# Stepwise substitution of a nanobody against dual specificity protein phosphatase 23

The target was dual specificity protein phosphatase 23: MASAQPPNFSWVDPGKVAGLAMPRMTAHYQYLLNSGIKHLVTLTERKPPDHDTCPDLTLHHIKINDFCAPTFEQINRFLTIVEEANASGQAVAVHCLHGFGRTGTMLACYLVKSRKISGIDAINEIRRIRRGSIETREQEQMIVQFYQQNKV

The starting nanobody, numbered sequentially along its chain, was: QVQLVESGGGLVQAGGSLRLSCAASGSISDYLVMGWYRQAPGKERELVAAIRSGGYTIYADSVKGRFTISRDNAKNTVYLQMNSLKPEDTAVYYCNFKALLPGSGLGIAEYYWGKGTPVTVSS

Modelled complex:
């Protein structure tokens, strides 16, 4: 039952949603489980190493190319996973390679919906919590566009 | 303004070794990630290795056990020790830094890319 904090791990909404860089060993997945995280959303092209060694952790693969923004469909799929898990008292973690660009973009969209704040305010808040988050103009623009679409 | 300068590339026989270096010029206060990518002719650029500010390292499966990434924080330099080289390692190698901008209380960072250093591994 060895446990180790995965790289670049932090809660954005404690008990509900967290971000991290790519986990690489069983001890990282055990840490997620021990923290109440039952769902891992993987944004990288390939699934992370040894992900199948912890079957109680459900992996959801939503591939986004590096430095690209998610589509609305991918954002909504992520948010549905979070909402359903949180309704069952379970937390979700989301990761990309380093836990900054793609991860930060999804986490900002979570804040837009959950806190009903603007895209710009969500970007600023994620960057405060997780310094260096949201790497490209396209990622920033998608968060703003998600806010506009979500207001309807 | 920040420039990255790679060195250490060249022609080497299979089984040989090379050490790549990448030094940053200019004022950079905080590094988040330093790394190496490569691009072979006709292929997309791929990650080779990365090292985070806390020392955590990542390697592509194809280079694990043969390549070692390290850094010298005092010199703002990242190294790639490439051992047991194979012809499939032939590529242009690019270093990449992700760093926070000076005075970045706002958490804004940029990626910096080197111009690339060619590595050719002959049989």
């Amino acid at each position: 039952m060895a446990s180790a904090q995965p790289p670049n791990f932090s809660w954005v909404d404690p008990g509900k949603v967290a971000g991290l860089a790519m986990p690489r060993m069983t001890a990282h997945y055990q840490y997620l489980l021990n923290s109440g995280i039952k769902h891992l959303v993987t944004l990288t092209e390939r699934k992370p190493p040894d992900h199948d060694t912890c079957p109680d952790l459900t992996l959801h693969h939503i591939k986004i190319n590096d430095f690209c923004a998610p589509t609305f469909e991918q954002i909504n799929r992520f948010l549905t996973i979070v909402e359903e898990a949180n309704a069952s008292g379970q937390a979700v973690a989301v990761h990309c390679l380093h836990g900054f660009g793609r991860t930060g973009t999804m986490l900002a969209c979570y804040l837009v919906k959950s806190r009903k704040i603007s895209g710009i305010d969500a970007i600023n808040e994620i960057r405060r919590i997780r310094r260096g988050s949201i790497e490209t103009r396209e990622q920033e623009q998608m968060i703003v566009q998600f806010y506009q679409q979500n207001k309807v | 303004q920040v420039q990255l300068v790679e060195s250490g590339g060249g022609l080497v026989q299979a089984g040989g070794s090379l050490r790549l270096s990448c030094a940053a010029s200019g004022s950079i206060s905080d590094y988040l990630v330093m790394g190496w990518y490569r691009q072979a002719p006709g292929k997309e650029r791929e990650l080779v290795a990365a090292i985070r500010s806390g020392g955590y390292t990542i390697y592509a499966d194809s280079v694990k056990g043969r390549f070692t990434i390290s850094r010298d924080n005092a010199k703002n330099t990242v190294y790639l020790q490439m051992n047991s080289l194979k012809p499939e390692d032939t590529a242009v190698y690019y270093c990449n830094f992700k760093a926070l901008l000076p005075g970045s209380g706002l958490g804004i960072a940029e990626y910096y890319w080197g111009k690339g250093t060619p590595v050719t591994v002959s049989s």

All structures and binding effects described here were predicted by computation, and none was measured in an experiment.

## 1. Position 98

The first step made K98->L in the nanobody's CDR3. The lysine had lain against target F100 and E135, forming a salt bridge with E135 and a hydrogen bond to the G132 backbone. The variant was predicted to bind more tightly and became the template, the design on which further substitutions were made. Leucine kept the packing without the polar bonds, and the salt bridge from binder D30 to target R131 also disappeared. A hydrophobic side chain probably suited the F100 ring better than a partly buried charge.

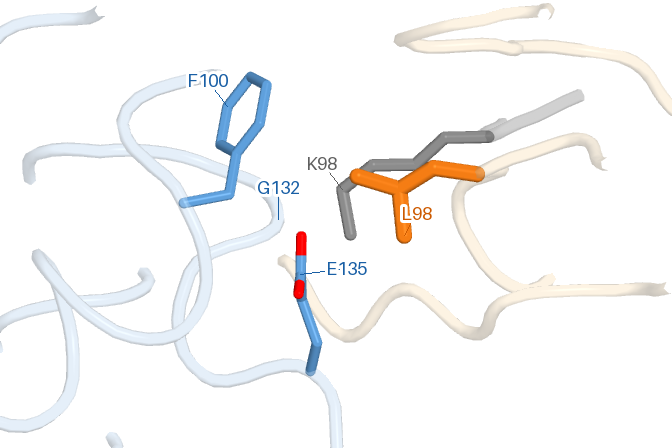
K98->L beside target F100, G132 and E135, with the old side chain gray, the new one orange and target residues blue. In every panel, a dashed line is a polar contact in that particular model; a bond that most other predictions lack is treated as absent in the text.

## 2. Positions 32, 33 and 100

L32->E and V33->L in CDR1 accompanied L100->I in CDR3. The original residues had touched target F100, H98 and R131, respectively. Computed binding went down sharply, and the template was retained. No reliable complex emerged, but placing a carboxylate against the nonpolar F100 ring may have contributed.

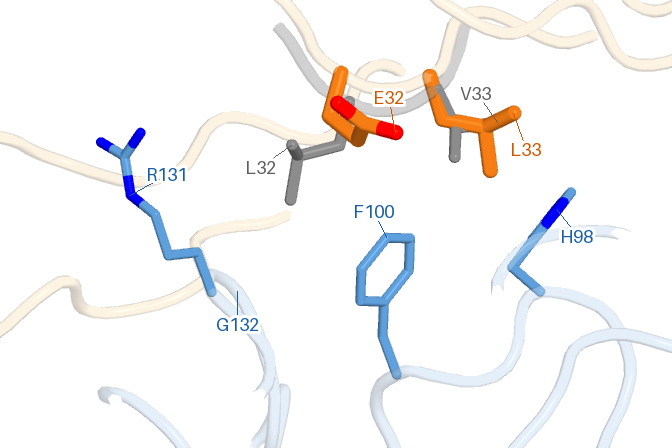
V33->L and L32->E overlaid on the template's pose, near target H98, F100, R131 and G132.

## 3. Positions 56, 100 and 111

This step combined Y56->A, L100->N and Y111->G. In CDR2, Y56 had rested on target P7 and R24, hydrogen-bonding to the latter. L100 had contacted target R131, while Y111 in CDR3 had met target F67 and hydrogen-bonded to E135. Predicted affinity fell steeply, so the variant was dropped. Its placement was uncertain, plausibly because so much packing surface had been removed at once.

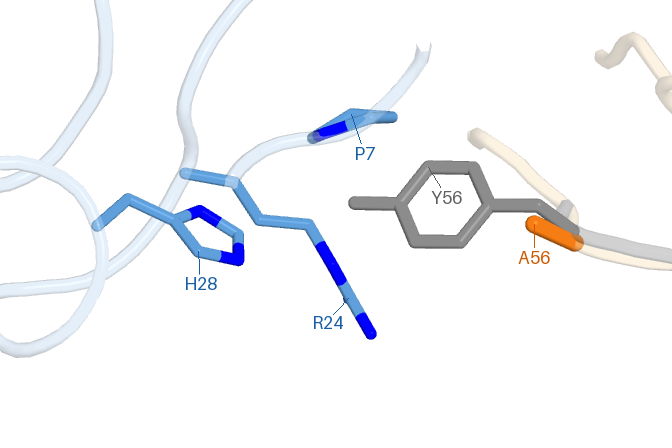
Y56->A superimposed on the template's pose, with target P7, R24 and H28.

## 4. Positions 50, 58 and 106

A50->R and I58->N in CDR2 were joined by L106->Y in CDR3. I58 had leaned on target L97, whereas A50 and L106 had only grazed target H98 and R127. The variant was predicted to bind far worse and was set aside. Without a dependable model, crowding by the larger side chains and loss of the hydrophobic contact with L97 remained only possibilities.

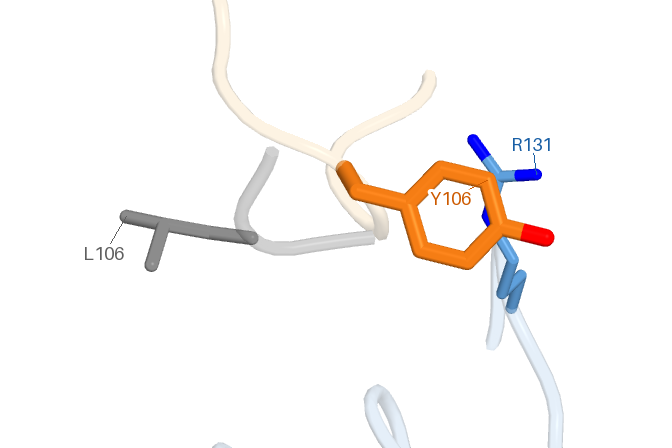
L106->Y placed on the template's pose, near target R131.

## 5. Positions 56 and 100

Y56->F removed the hydroxyl from the tyrosine that bonded to target R24, and L100->R replaced the leucine lying against target R131. The pair was predicted to bind much more weakly, leaving the template unchanged. No convincing binding mode was found. The missing hydroxyl or repulsion between the arginines could have been responsible.

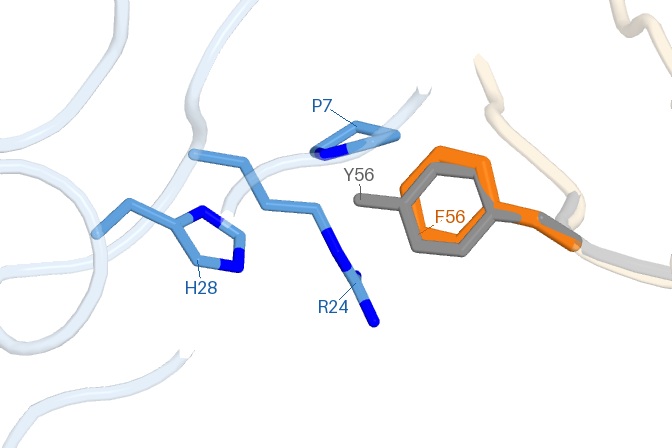
Y56->F overlaid on the template's pose, beside target P7, R24 and H28.

## 6. Positions 32, 58 and 108

L32->W, I58->V and the CDR3 substitution I108->R altered residues that had touched target F100, L97 and R127, respectively. Computed binding dropped a long way, and the set was discarded. The complex could not be modelled with confidence. Tryptophan may have been too bulky beside F100, although its effect was not isolated.

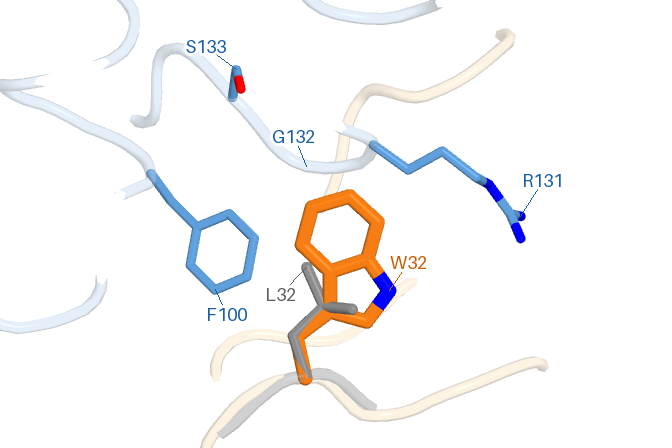
L32->W superimposed on the template's pose, among target F100, R131, G132 and S133.

## 7. Position 107

G107->A added a methyl group where the CDR3 backbone hydrogen-bonded to the backbone of target G132. Predicted affinity fell, so glycine stayed. Alanine preserved the bond and added contact with target R131, so the contacts did not explain the decline. This close approach of the two chains may have favored glycine's small size or flexibility.

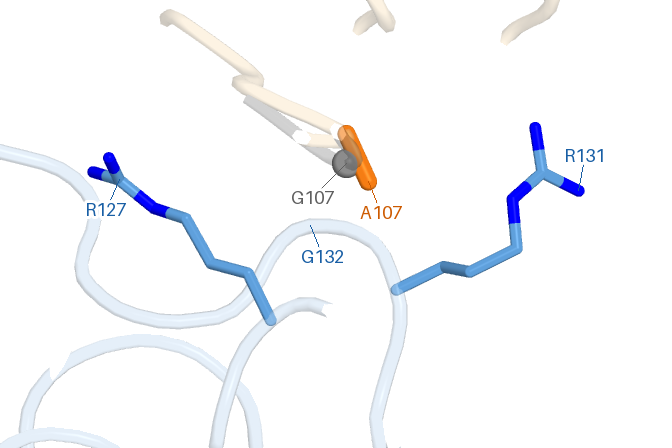
G107->A next to target R127, R131 and G132.

## 8. Positions 28, 108 and 111

The next step introduced I28->T, I108->R and Y111->R. I28 in CDR1 had made no lasting contact, I108 had rested on target R127, and Y111 had engaged target F67 and E135. Computed binding went up, and all three substitutions entered the template.

T28 remained out of contact. R108 formed a salt bridge with target E140 while still lying against the like-charged R127, and R111 bridged to E135 while keeping the F67 contact. Pairing with these glutamates probably outweighed the repulsion, though neither arginine was tested alone. I108->R had also appeared in step 6, which suggested that its companions caused that loss.

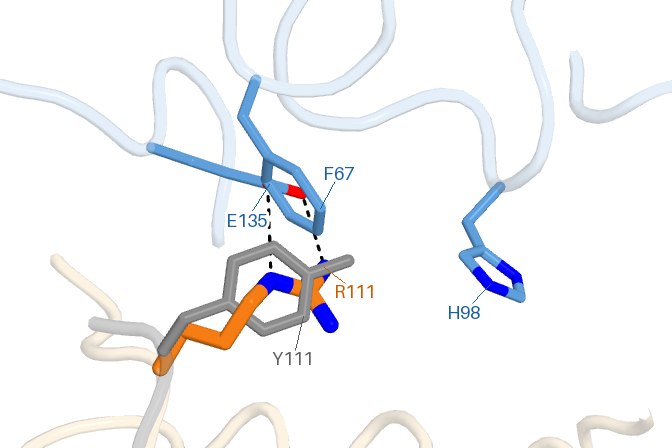
Y111->R with target F67, H98 and E135.

## 9. Positions 33, 52 and 59

V33->F was combined with R52->Y and Y59->F in CDR2. V33 had touched target H98 and F100, R52 had hydrogen-bonded to H98 and the L97 backbone, and Y59 had lacked a stable contact. This variant was predicted to bind better and became the new template.

Y52 kept a hydrogen bond to target H98 and spread across P7, N8 and F100. F33 lay on H98, and F59 brushed R24. In the framework, Y37 and L47 turned to target H98, with Y37 leaving D66 and F67 and L47 leaving L97; binder L32 also reached target R131. The new rings probably filled the surface around H98 more fully, though credit could not be divided.

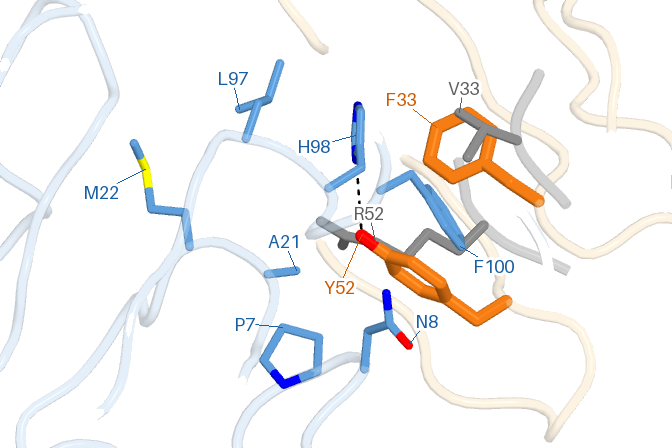
R52->Y and V33->F near target P7, N8, A21, L97, H98 and F100.

## 10. Positions 58 and 106

I58->V shortened a side chain that now sat on target P7 and R24, while L106->V shortened one that only skimmed target R127. Predicted affinity rose, and both valines were carried forward. V58 kept the same partners, V106 settled against target R128, and binder Y52 gained contact with target A21. The smaller side chains may together have allowed closer seating.

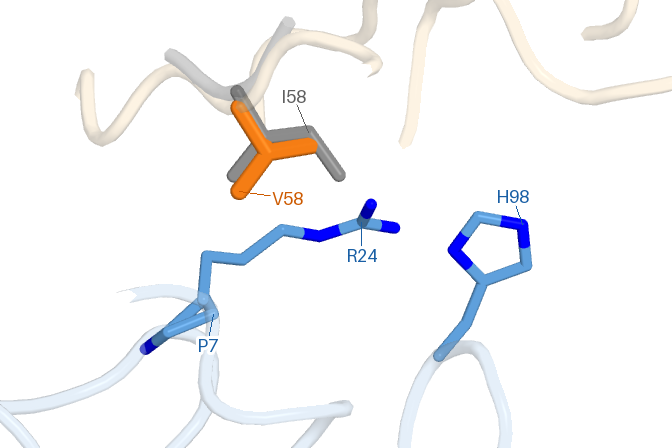
I58->V with target P7, R24 and H98.

## 11. Positions 33, 58 and 108

F33->I, V58->Y and R108->K were applied together. F33 had covered target H98, V58 had met P7 and R24, and R108 had paired with E140 close to R127. The result was predicted to bind far more weakly, and the template stood.

K108 retained the salt bridge, I33 touched target H98 and F100, and Y58 lay on R24 and L97. However, binder Y52 lost target P7 and N8, binder L47 lost H98, and framework K64 approached the like-charged target R24. The bulky tyrosine or the loss of the F33 ring may have displaced this part of the interface.

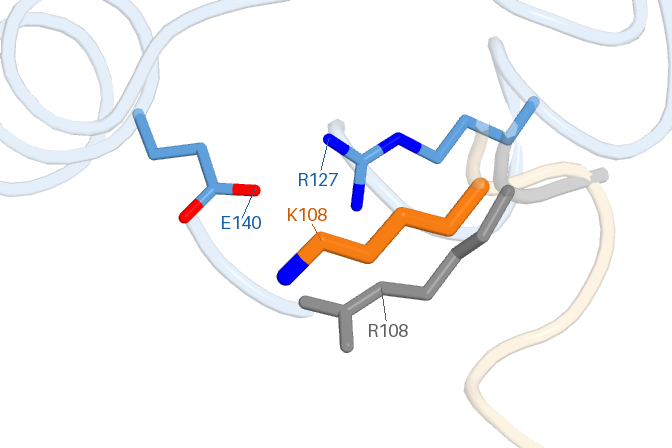
R108->K beside target R127 and E140.

## 12. Positions 100, 107 and 108

L100->T, G107->R and R108->F changed CDR3 residues that had, respectively, contacted target R131, hydrogen-bonded to G132 and bridged to E140. Computed binding went down markedly, and none was kept. No trustworthy arrangement was obtained. Phenylalanine could not form the salt bridge, and arginine probably fitted the glycine site poorly.

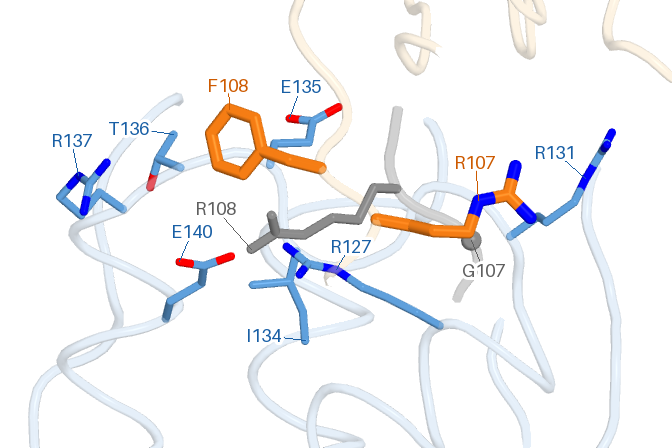
R108->F and G107->R among target residues including R127, R131, E135 and E140.

## 13. Position 54

G54->N altered a CDR2 residue with no persistent target contact. Predicted affinity was essentially unchanged, and the template kept its glycine. Asparagine likewise found no partner, which probably explained the neutral result, although binder Y52 lost contact with target A21.

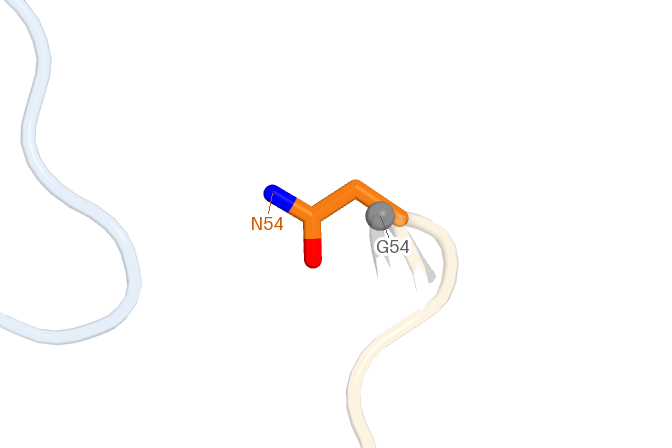
G54->N, with no target residue close enough to be drawn.

## 14. Positions 53, 59 and 107

S53->H, F59->I and G107->S formed this step. S53 in CDR2 and F59 had lightly touched target R131 and R24, while G107 had made the backbone bond to G132. The variant was predicted to bind worse and was not adopted. H53 still only grazed target R131, and I59 lost contact. S107 touched target R127 but lacked the G132 bond, consistent with a preference for glycine, although the other substitutions may have contributed.

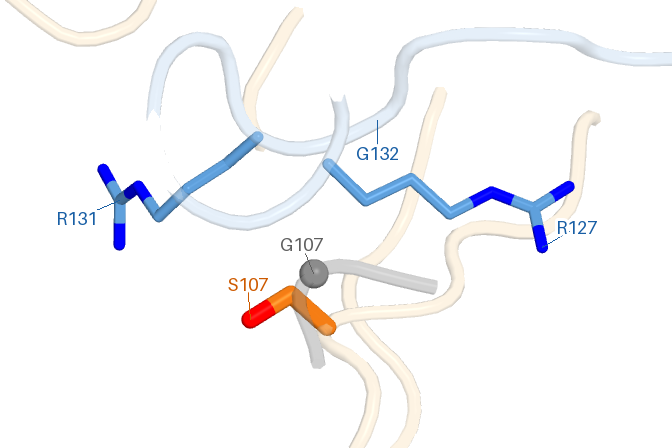
G107->S near target R127, R131 and G132.

## 15. Position 30

D30->S replaced a CDR1 aspartate that no longer held any regular contact with the target. Computed binding stayed about level, so the template was retained. Serine made no stable contact either, suggesting that this position mattered little in the current pose.

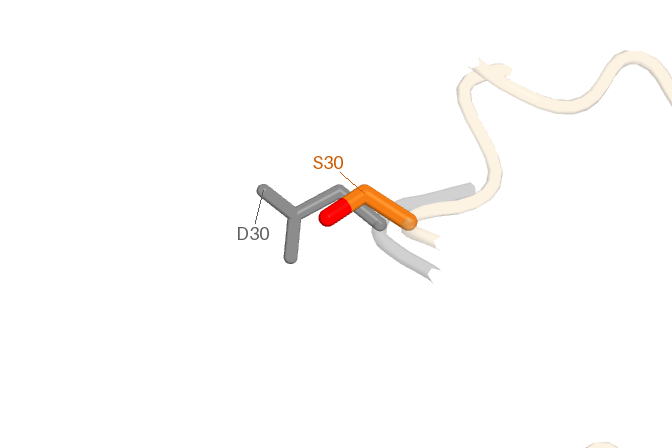
D30->S, with no target residue near enough to be shown.

## The resulting design and the target's preferences

The best design was the template from step 10, carrying I28->T, V33->F, R52->Y, I58->V, Y59->F, K98->L, L106->V, I108->R and Y111->R. Its interface was modelled with confidence, and it was predicted to bind far more tightly than the starting nanobody.

Its sequence was: QVQLVESGGGLVQAGGSLRLSCAASGSTSDYLFMGWYRQAPGKERELVAAIYSGGYTVFADSVKGRFTISRDNAKNTVYLQMNSLKPEDTAVYYCNFLALLPGSGVGRAERYWGKGTPVTVSS

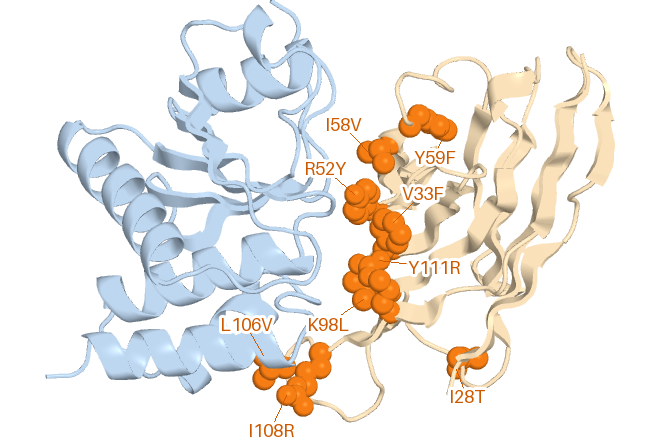
The final complex, with the target pale blue, the binder pale orange and side chains differing from the start as orange spheres.

The predictions favored aromatic and aliphatic cover for target H98 and F100. Binder F33 and L47 lay on H98, Y37 and Y52 hydrogen-bonded to it, and L32, Y52 and L98 packed against F100. Around target P7, they favored tyrosines at binder positions 52 and 56, the latter bonding to target H28, together with a compact valine at 58. In CDR3, the preferred design set L100 and V106 against target R131 and R128, kept G107 for the backbone bond to G132, and paired R108 and R111 with target E140 and E135.

The clearest things to avoid, on these predictions, were lysine in place of leucine at binder position 98 and a side chain at 107. Every variant that replaced L32, Y56 or L100 also lost much of its predicted affinity, but these residues were only changed alongside others, so their individual importance remained uncertain. The substitutions at binder positions 30 and 54 made little difference.